The target is a bacterial protein containing a stress-response A/B barrel domain. Its site is a largely helical surface, where hydrophobic side chains lie among lysines and glutamates, bordered by loops and a short stretch of strand.

Target sequence: MLDHYVMFKLKAEYKKDLGEIVKQLKQLQKDVPAIKYSEVLVDQLHGPNSFDVMFHIRVANKETFKKDYMLHPKHIPVQKYIEARVCGIADIDVES

The starting binder is a nanobody (VHH): QVQLQESGGGLVQPGGSLRLSCAASGSISSLNDMGWYRQAPGKQREPVAISFWNVGPAYAEPVKGRFTISRDNAQNKVYLQMNSLKPEDTAVYYCWLFELFSGDESWGQGTQVTVSS

Structure prediction before any mutation:
């Protein structure tokens, strides 16, 4: 299994869009069959080093992640929407 | 504004090969995805192969093993080597670029690939 964890820090002018971002991330579980498990976590403390939202997905392996998630027609618009609105992104990918 | 220029399309027989090229010009962020979409008559434009800035190349299932994307980051060029072409590969192929953070998206004008006996 591959676990993909990504955190996003929104640009100040797009903090109001957090709800829509969460909605789109949750919809990916329904739209992308390769996702075995997902969760969306919203930051509650808002410290100076806090990100705003974390997305976790689990897929079968690295190949599935690239072919069936990253390139998926439902994922690419979500990626573009979010990446236009962030000033920071961090991720970690763990295969088990 | 980023400009994308494709080349290398044409007419080829089934089983043949073509190499598409795309050059990006203008002011371009170093953090970008580049790749290829295609659109067959009566169909929606679909991704074919994308070189993602963080995870590298990804291929749509119909082209996996036959197409290879490669990238020259110094010149902001992307290539698509298309081998073992099939009539189903007939489409207009579009170069695509997306810049992280700015959210700027750019498309080429398209190059026709026709696979016919």
């Amino acid at each position: 299994m591959l676990d993909h964890y990504v955190m996003f820090k929104l640009k100040a002018e797009y903090k109001k869009d957090l709800g829509e971002i969460v909605k789109q991330l949750k919809q990916l579980q329904k739209d992308v069959p390769a996702i075995k498990y997902s969760e969306v976590l919203v930051d509650q403390l808002h410290g100076p080093n806090s990100f705003d939202v974390m997305f976790h997905i689990r897929v079968a392996n690295k190949e599935t992640f690239k072919k069936d998630y990253m390139l998926h027609p439902k994922h690419i618009p979500v990626q573009k929407y979010i990446e236009a609105r962030v000033c920071g992104i961090a991720d970690i990918d763990v295969e088990s | 504004q980023v400009q994308l220029q494709e080349s290398g399309g044409g007419l080829v027989q089934p089983g043949g090969s073509l190499r598409l090229s795309c050059a990006a010009s203008g002011s371009i962020s170093s953090l970008n995805d580049m790749g290829w979409y295609r659109q067959a008559p009566g169909k929606q434009r679909e991704p074919v192969a994308i070189s993602f800035w963080n995870v590298g190349p990804a291929y749509a299932e119909p082209v996996k093993g036959r197409f290879t994307i490669s990238r020259d980051n110094a010149q902001n060029k992307v290539y698509l080597q298309m081998n073992s072409l099939k009539p189903e590969d007939t489409a207009v192929y579009y170069c695509w670029l997306f810049e992280l953070f700015s959210g700027d998206e750019s498309w080429g004008q398209g190059t026709q690939v026709t696979v016919s006996s």

Residues are numbered sequentially along each chain, not by an antibody scheme. All structures and binding effects here are predicted by computation, and none is measured. Each candidate changes the parent, meaning the best design so far, and is compared with it.

## Candidate 1: positions 52, 58 and 101

The changes are Phe52Val, Ala58Val and Phe101Met. In the binder's CDR2, Phe52 rests on target Met70 and Leu71, and Ala58 on target Lys66 and Leu71. In CDR3, Phe101 lies against target Val86 and Ile89 and makes backbone hydrogen bonds to Lys11 and Glu83.

The set is a large predicted loss for binding, and the parent stays. No reliable pose emerges. Removing two aromatic rings may strip away too much hydrophobic contact, but the effects cannot be separated.

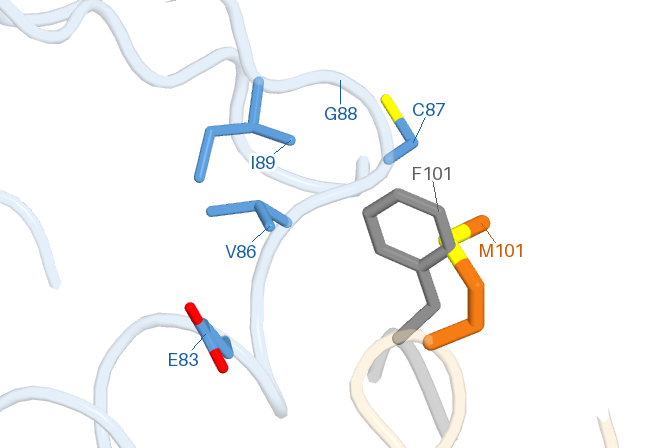
Phe101Met laid onto the parent's pose near Glu83, Val86 and Ile89, with the old side chain gray, the new one orange and target residues blue. Only one of the repeated predictions is pictured each time, with dashes for its possible hydrogen bonds; the text follows the consensus of the predictions, so the two can differ.

## Candidate 2: positions 57, 59 and 98

Pro57Gln and Tyr59Glu alter CDR2 residues that only graze the target, at Lys66 and at Lys67 and Leu71 respectively. Phe98Gln replaces a CDR3 ring lying against target Lys80.

Carrying these changes, the binder is expected to attach far less firmly, so they are dropped. Its placement is uncertain. Polar replacements may sacrifice packing, and losing proline may loosen the loop.

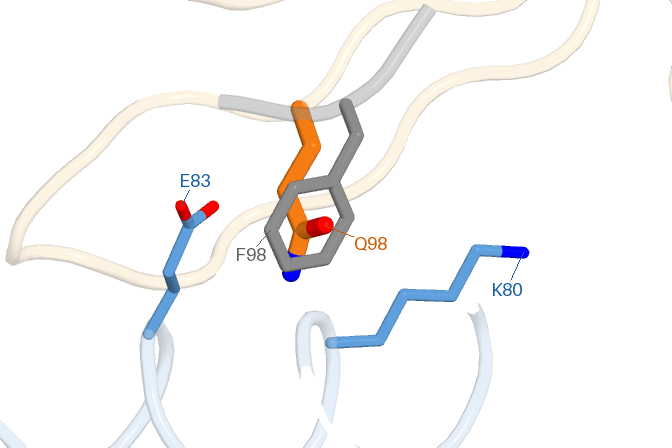
Phe98Gln beside target Lys80 and Glu83.

## Candidate 3: positions 58, 98 and 101

This candidate combines Ala58Val, Phe98Trp and Phe101Gly. The original residues contact target Lys66 and Leu71, Lys80, and the Val86 and Ile89 patch, respectively.

With this trio, the binder is predicted to bind much less avidly, and the parent stands. There is no dependable pose to inspect. Glycine removes the whole side chain at binder position 101, a plausible cause that this candidate does not isolate.

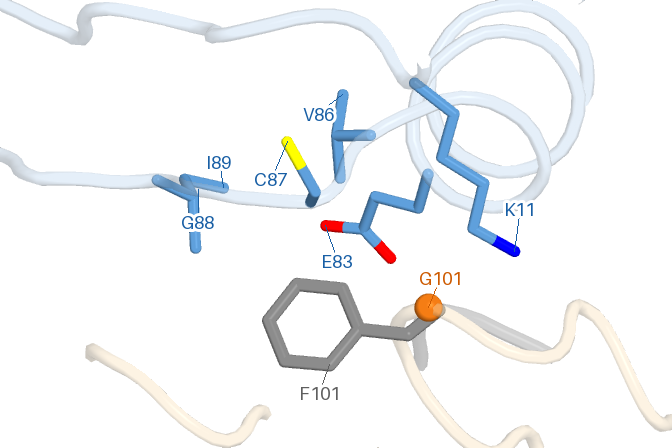
Phe101Gly with target Lys11, Glu83, Val86 and Ile89.

## Candidate 4: position 103

Gly103Ile adds a branched side chain to CDR3, where the glycine just brushes target Ala84.

When it is introduced, the modelled complex is far weaker, and the change is discarded. The binder no longer has a well-defined position. The loop may need glycine's backbone freedom, or may lack room for a bulky residue.

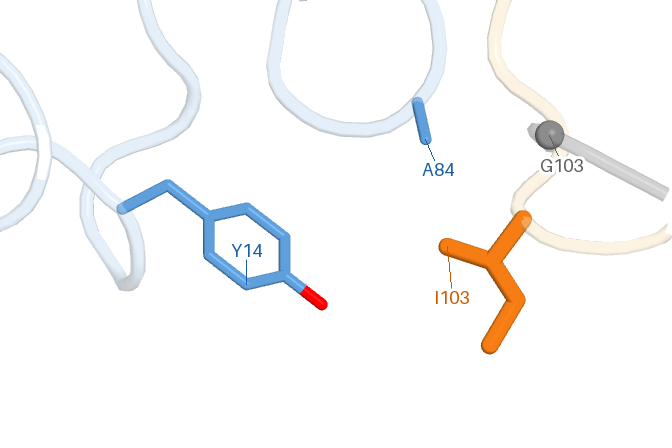
Gly103Ile near target Tyr14 and Ala84.

## Candidate 5: positions 50, 55 and 57

Ile50Phe, Val55Leu and Pro57Asp all fall in CDR2. Ile50 touches target Leu71, Val55 touches target Met70 and hydrogen-bonds through its backbone to Lys66, and Pro57 skims that same lysine.

The predicted call is sharply reduced binding, leaving the parent in place. No trustworthy pose shows why, although larger side chains and a lost proline could together distort the loop.

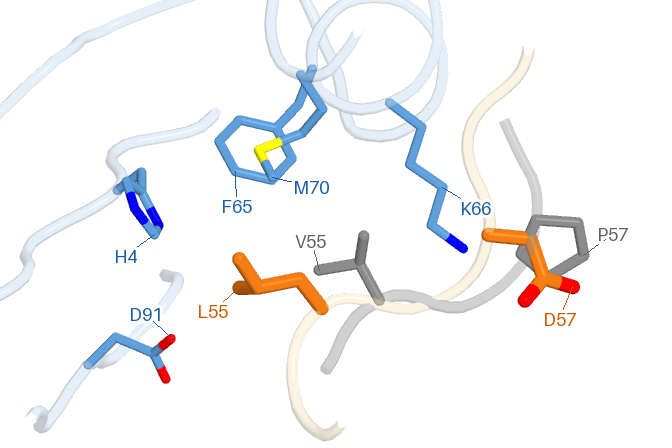
Val55Leu and Pro57Asp near target Phe65, Lys66 and Met70.

## Candidate 6: positions 57, 58 and 105

Pro57Tyr and Ala58Glu change the CDR2 residues beside target Lys66, with Ala58 also meeting Leu71. Glu105Trp replaces a CDR3 residue that lies along target Lys80 and forms a salt bridge with it.

The combination is a heavy computed loss for binding and is not kept. The pose is unresolved. Giving up a salt bridge and placing a charge beside the target's leucine are both possible costs.

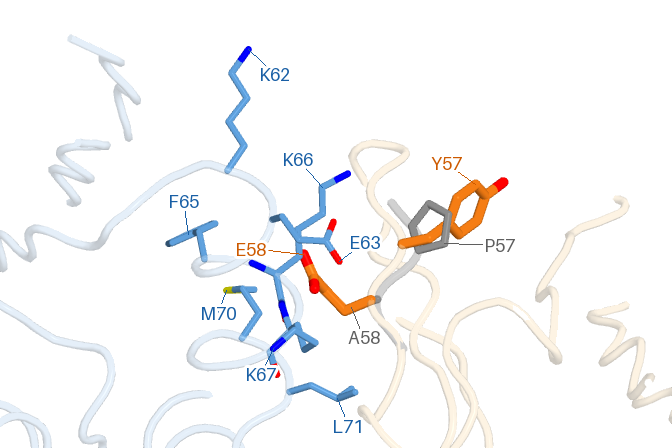
Ala58Glu and Pro57Tyr laid onto the parent's pose near target Lys66, Lys67 and Leu71.

## Candidate 7: positions 54, 96 and 103

Asn54Ser in CDR2 accompanies Trp96Ile and Gly103Tyr in CDR3. The old residues make only marginal contact: Asn54 with target Met70 and Asp91, Trp96 with Lys80, and Gly103 with Ala84.

So changed, the binder is predicted to hold on much less firmly, and the parent remains. No convincing pose is found. Bulk at binder position 103 is suspect after candidate 4, though the other changes may contribute.

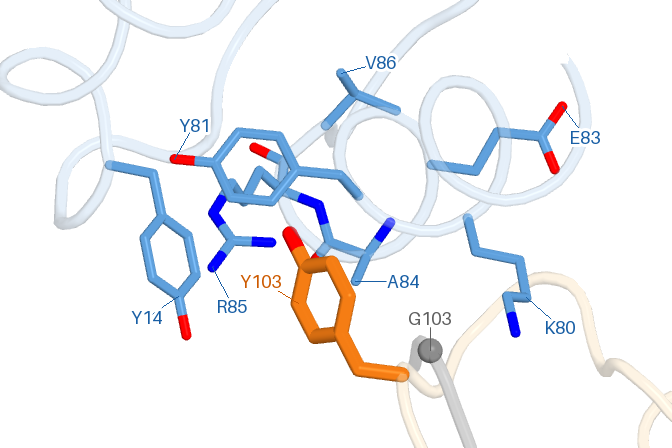
Gly103Tyr laid onto the parent's pose near target Tyr14, Lys80 and Ala84.

## Candidate 8: positions 52, 55 and 100

The changes are Phe52Trp and Val55Pro, in the CDR2 residues covering target Met70, and Leu100Val, in a CDR3 residue against target Glu83.

With these, the binder is expected to bind less avidly, and none is retained. Trp52 keeps target Met70 but trades Leu71 for Ile76 and Gln79. Pro55 reaches target Phe65 but loses the backbone hydrogen bond to Lys66, while Val100 still meets Glu83. Binder Asp33 also loses its hydrogen bond to target Gln79, and binder Glu61 and Glu105 lose packing against their lysines, suggesting a less snug fit overall.

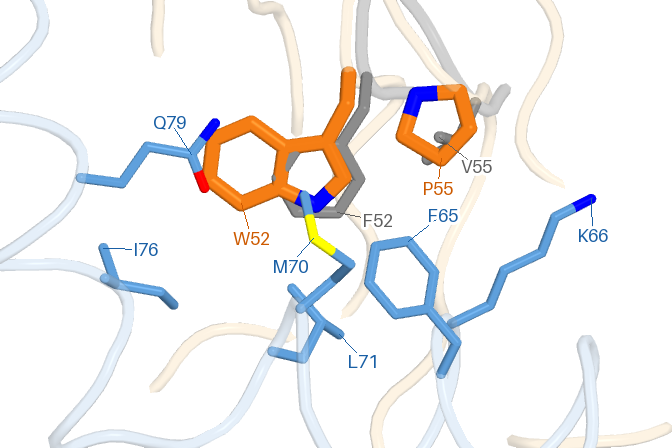
Phe52Trp and Val55Pro among target Phe65, Met70, Leu71 and Ile76.

## Candidate 9: position 58

Ala58Val alone enlarges the small CDR2 residue facing target Lys66 and Leu71.

The predicted complex is essentially no different, so the parent keeps alanine. Valine touches the same residues, while binder Val55 loses its backbone hydrogen bond to target Lys66. The extra bulk seems tolerated, making it an unlikely sole cause of the losses in candidates 1 and 3.

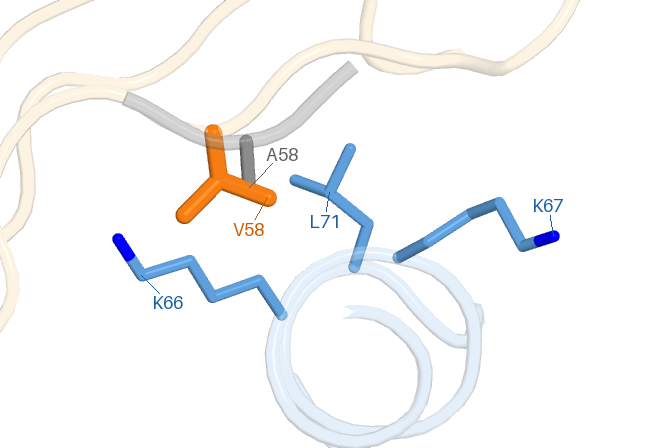
Ala58Val beside target Lys66, Lys67 and Leu71.

## Candidate 10: position 98

Phe98Trp alone enlarges the CDR3 ring that rests on target Lys80.

The prediction is enhanced binding, and this becomes the parent. Trp98 keeps target Lys80, extends to Glu83 and Ala84, and hydrogen-bonds to Glu83. Indole offers a broader face and an NH donor that phenylalanine lacks, which probably outweighs the packing lost by binder Glu61 and Glu105. Binder Phe101 also gains contact with target Gly88. Suspicion in candidate 3 now falls more heavily on Phe101Gly.

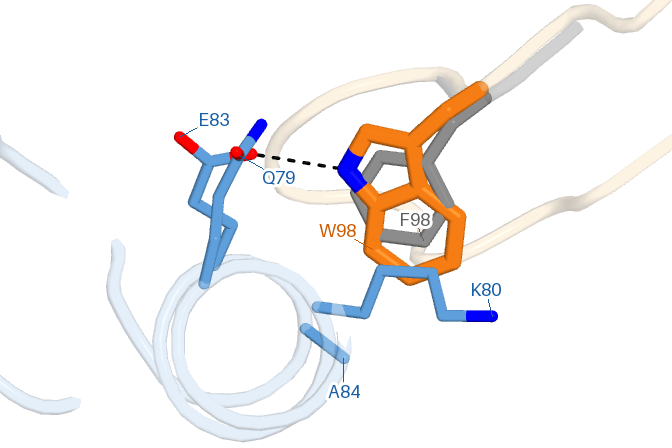
Phe98Trp with target Lys80, Glu83 and Ala84.

## Candidate 11: position 101

Phe101Val shrinks the CDR3 residue that now spans target Val86, Cys87, Gly88 and Ile89, with backbone hydrogen bonds to Lys11 and Glu83.

It is a major predicted loss for binding and is set aside. The binder cannot be placed with confidence. Hydrophobicity alone appears insufficient, as a short, branched side chain probably cannot cover the strand the way a ring does.

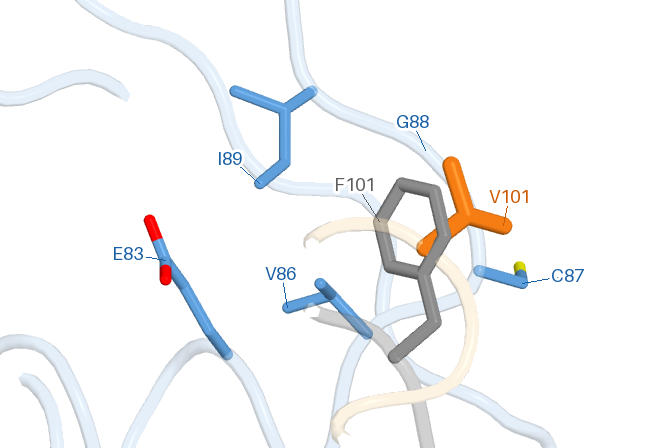
Phe101Val beside target Glu83 and Val86 through Ile89.

## Candidate 12: positions 34, 101 and 104

Met34Phe in CDR1 and Asp104Ser in CDR3 change residues with no lasting target contact. Phe101Tyr adds a hydroxyl to the ring over target Val86 through Ile89.

Carrying all three, the binder is predicted to attach more firmly, and it becomes the parent. Tyr101 preserves the phenylalanine's contacts, and Phe34 and Ser104 stay clear of the target. Elsewhere, binder Phe52 reaches target Gln79, binder Trp53 hydrogen-bonds to target Glu83, and binder Glu61 regains packing with target Lys67, though Trp98 leaves Ala84. The loops may settle differently, but no single change can take the credit.

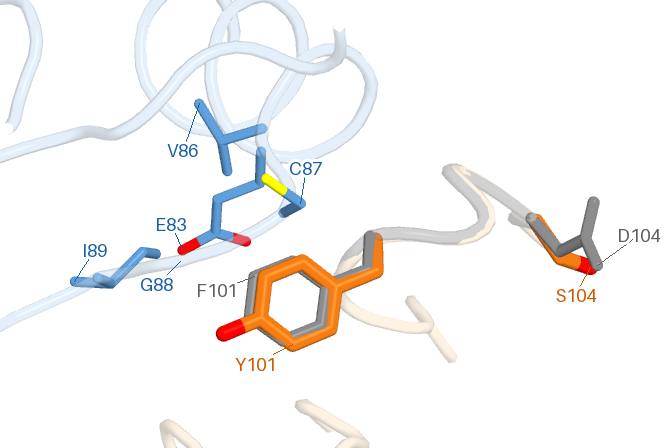
Phe101Tyr and Asp104Ser, with target Glu83 and Val86 through Ile89.

## Candidate 13: position 100

Leu100Phe puts a ring in place of the CDR3 leucine lying against target Glu83.

With it, the binder is expected to bind far less avidly, so leucine stays. Phe100 keeps target Glu83 and adds Ile89, but its neighbors pay. Binder Trp53 loses its hydrogen bond to target Glu83, Phe52 loses target Gln79, and Tyr101 loses target Gly88. The ring likely crowds a shared space.

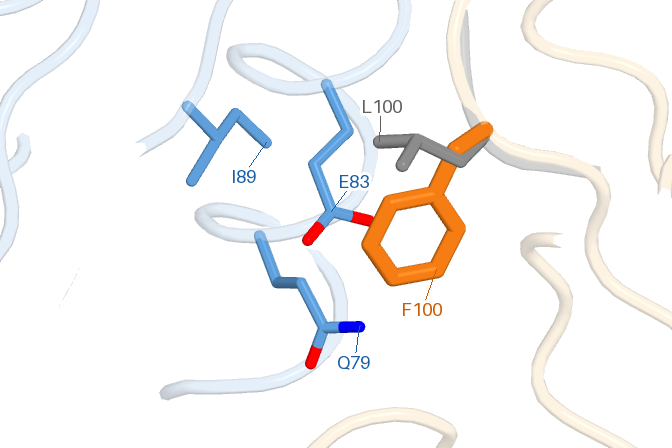
Leu100Phe among target Gln79, Glu83 and Ile89.

## Candidate 14: position 55

Val55Ile lengthens the CDR2 side chain on target Met70, at a residue whose backbone bonds to target Lys66.

When it is introduced, the computed complex is about as tight as before, and the parent is unchanged. Ile55 keeps both interactions and adds packing with target Phe65 and Lys66. The contacts do not explain why this brings no clear gain.

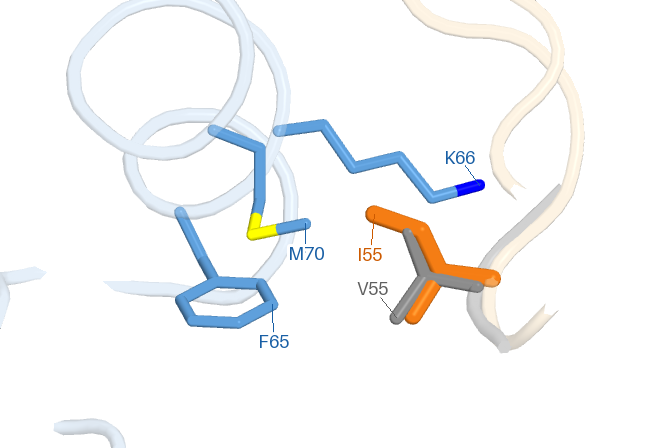
Val55Ile with target Phe65, Lys66 and Met70.

## Candidate 15: position 101

Tyr101Gly removes the CDR3 ring covering target Val86 through Ile89, beside the backbone bonds to Lys11 and Glu83.

The predicted verdict is greatly reduced binding, and tyrosine is retained. Gly101 keeps only a faint contact with target Lys11. The hydrogen bonds disappear along with the packing, suggesting that the ring holds the backbone in position to make them.

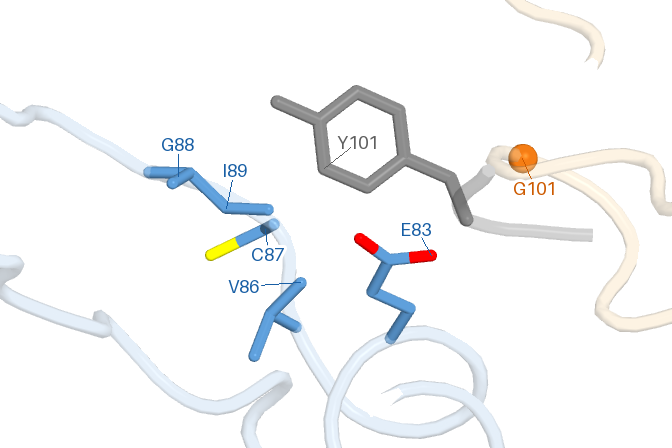
Tyr101Gly beside target Glu83 and Val86 through Ile89.

## Candidate 16: positions 33, 54 and 55

Asp33Ser changes a CDR1 residue that hydrogen-bonds to target Gln79 but sits near the like-charged Glu83. Asn54Ser alters a residue grazing target Met70 and Asp91, and Val55Ile again lengthens the one on Met70.

Together they are a predicted gain for binding and give the new parent. Ser33 has no steady contact, and Ser54 only skims target Met70. Ile55 meets target Phe65, Lys66 and Met70, without the backbone bond. Binder Trp53 gains packing with target Glu83, and Trp98 returns to Ala84. Since Val55Ile alone is neutral, relief of charge repulsion is a plausible explanation, though Asp33Ser is never isolated.

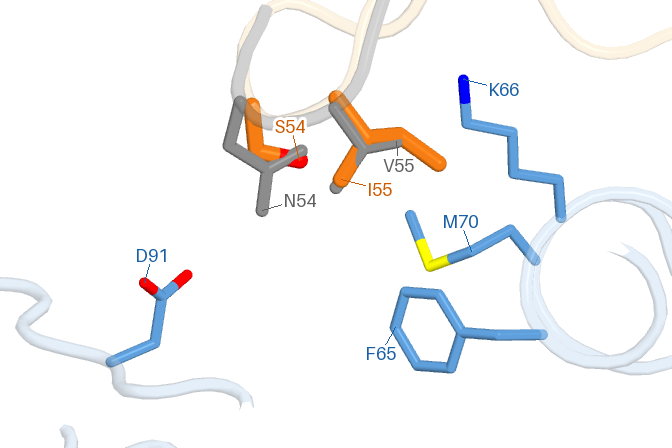
Val55Ile and Asn54Ser near target Phe65, Lys66, Met70 and Asp91.

## Candidate 17: positions 52, 53 and 98

Phe52Leu, Trp53Asn and Trp98Phe each shrink an aromatic residue. Phe52 covers target Met70, Leu71 and Gln79. Both tryptophans press against and hydrogen-bond to target Glu83, with Trp53 also touching Ile89, and Trp98 touching Lys80 and Ala84.

With these changes, the binder is predicted to attach far less firmly, and the parent is kept. Leu52 loses target Leu71, Asn53 retains only the hydrogen bond, and Phe98 loses its hydrogen bond and Ala84. Binder Pro47, in the framework, also leaves target Leu71 and Ile76. The smaller side chains probably cover too little surface.

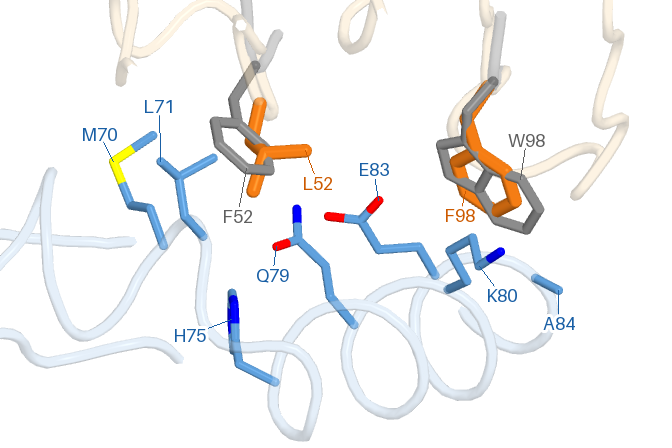
Trp98Phe and Phe52Leu with target Met70, Leu71, Lys80 and Glu83.

## The resulting design

The overall best is candidate 16, which has a confidently modelled interface and is predicted to bind far better than the start. It carries Asp33Ser, Met34Phe, Asn54Ser, Val55Ile, Phe98Trp, Phe101Tyr and Asp104Ser.

Final sequence: QVQLQESGGGLVQPGGSLRLSCAASGSISSLNSFGWYRQAPGKQREPVAISFWSIGPAYAEPVKGRFTISRDNAQNKVYLQMNSLKPEDTAVYYCWLWELYSGSESWGQGTQVTVSS

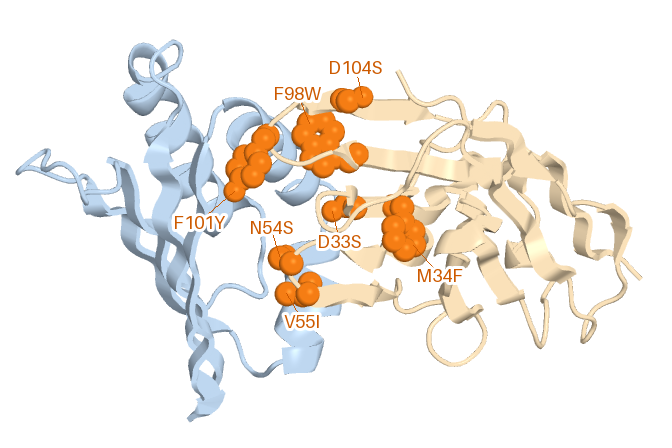
The whole final complex, with the target pale blue, the binder pale orange and side chains that differ from the start as orange spheres.

## What this target wants from a binder

The predictions favor aromatic side chains around target Glu83 and the adjoining strand. Binder position 98 does best with tryptophan, which both packs and donates a hydrogen bond, as Trp53 also does. Position 101 favors phenylalanine or tyrosine, with its backbone bonded to target Lys11 and Glu83.

On the helical surface, the favored design covers target Phe65, Met70, Leu71 and Ile76 with binder Pro47, Ile50, Phe52 and Ile55. Valine also serves at position 55, and either alanine or valine at 58. Binder Glu61, Lys64 and Glu105 form salt bridges with target Lys67, Glu63 and Lys80, respectively.

The predictions argue against small side chains at binder position 101, a ring in place of Leu100, and bulk in place of Gly103. More tentatively, since the evidence comes from combined changes, they favor keeping Phe52 and Pro57 and avoiding a negative charge at position 33, near target Glu83.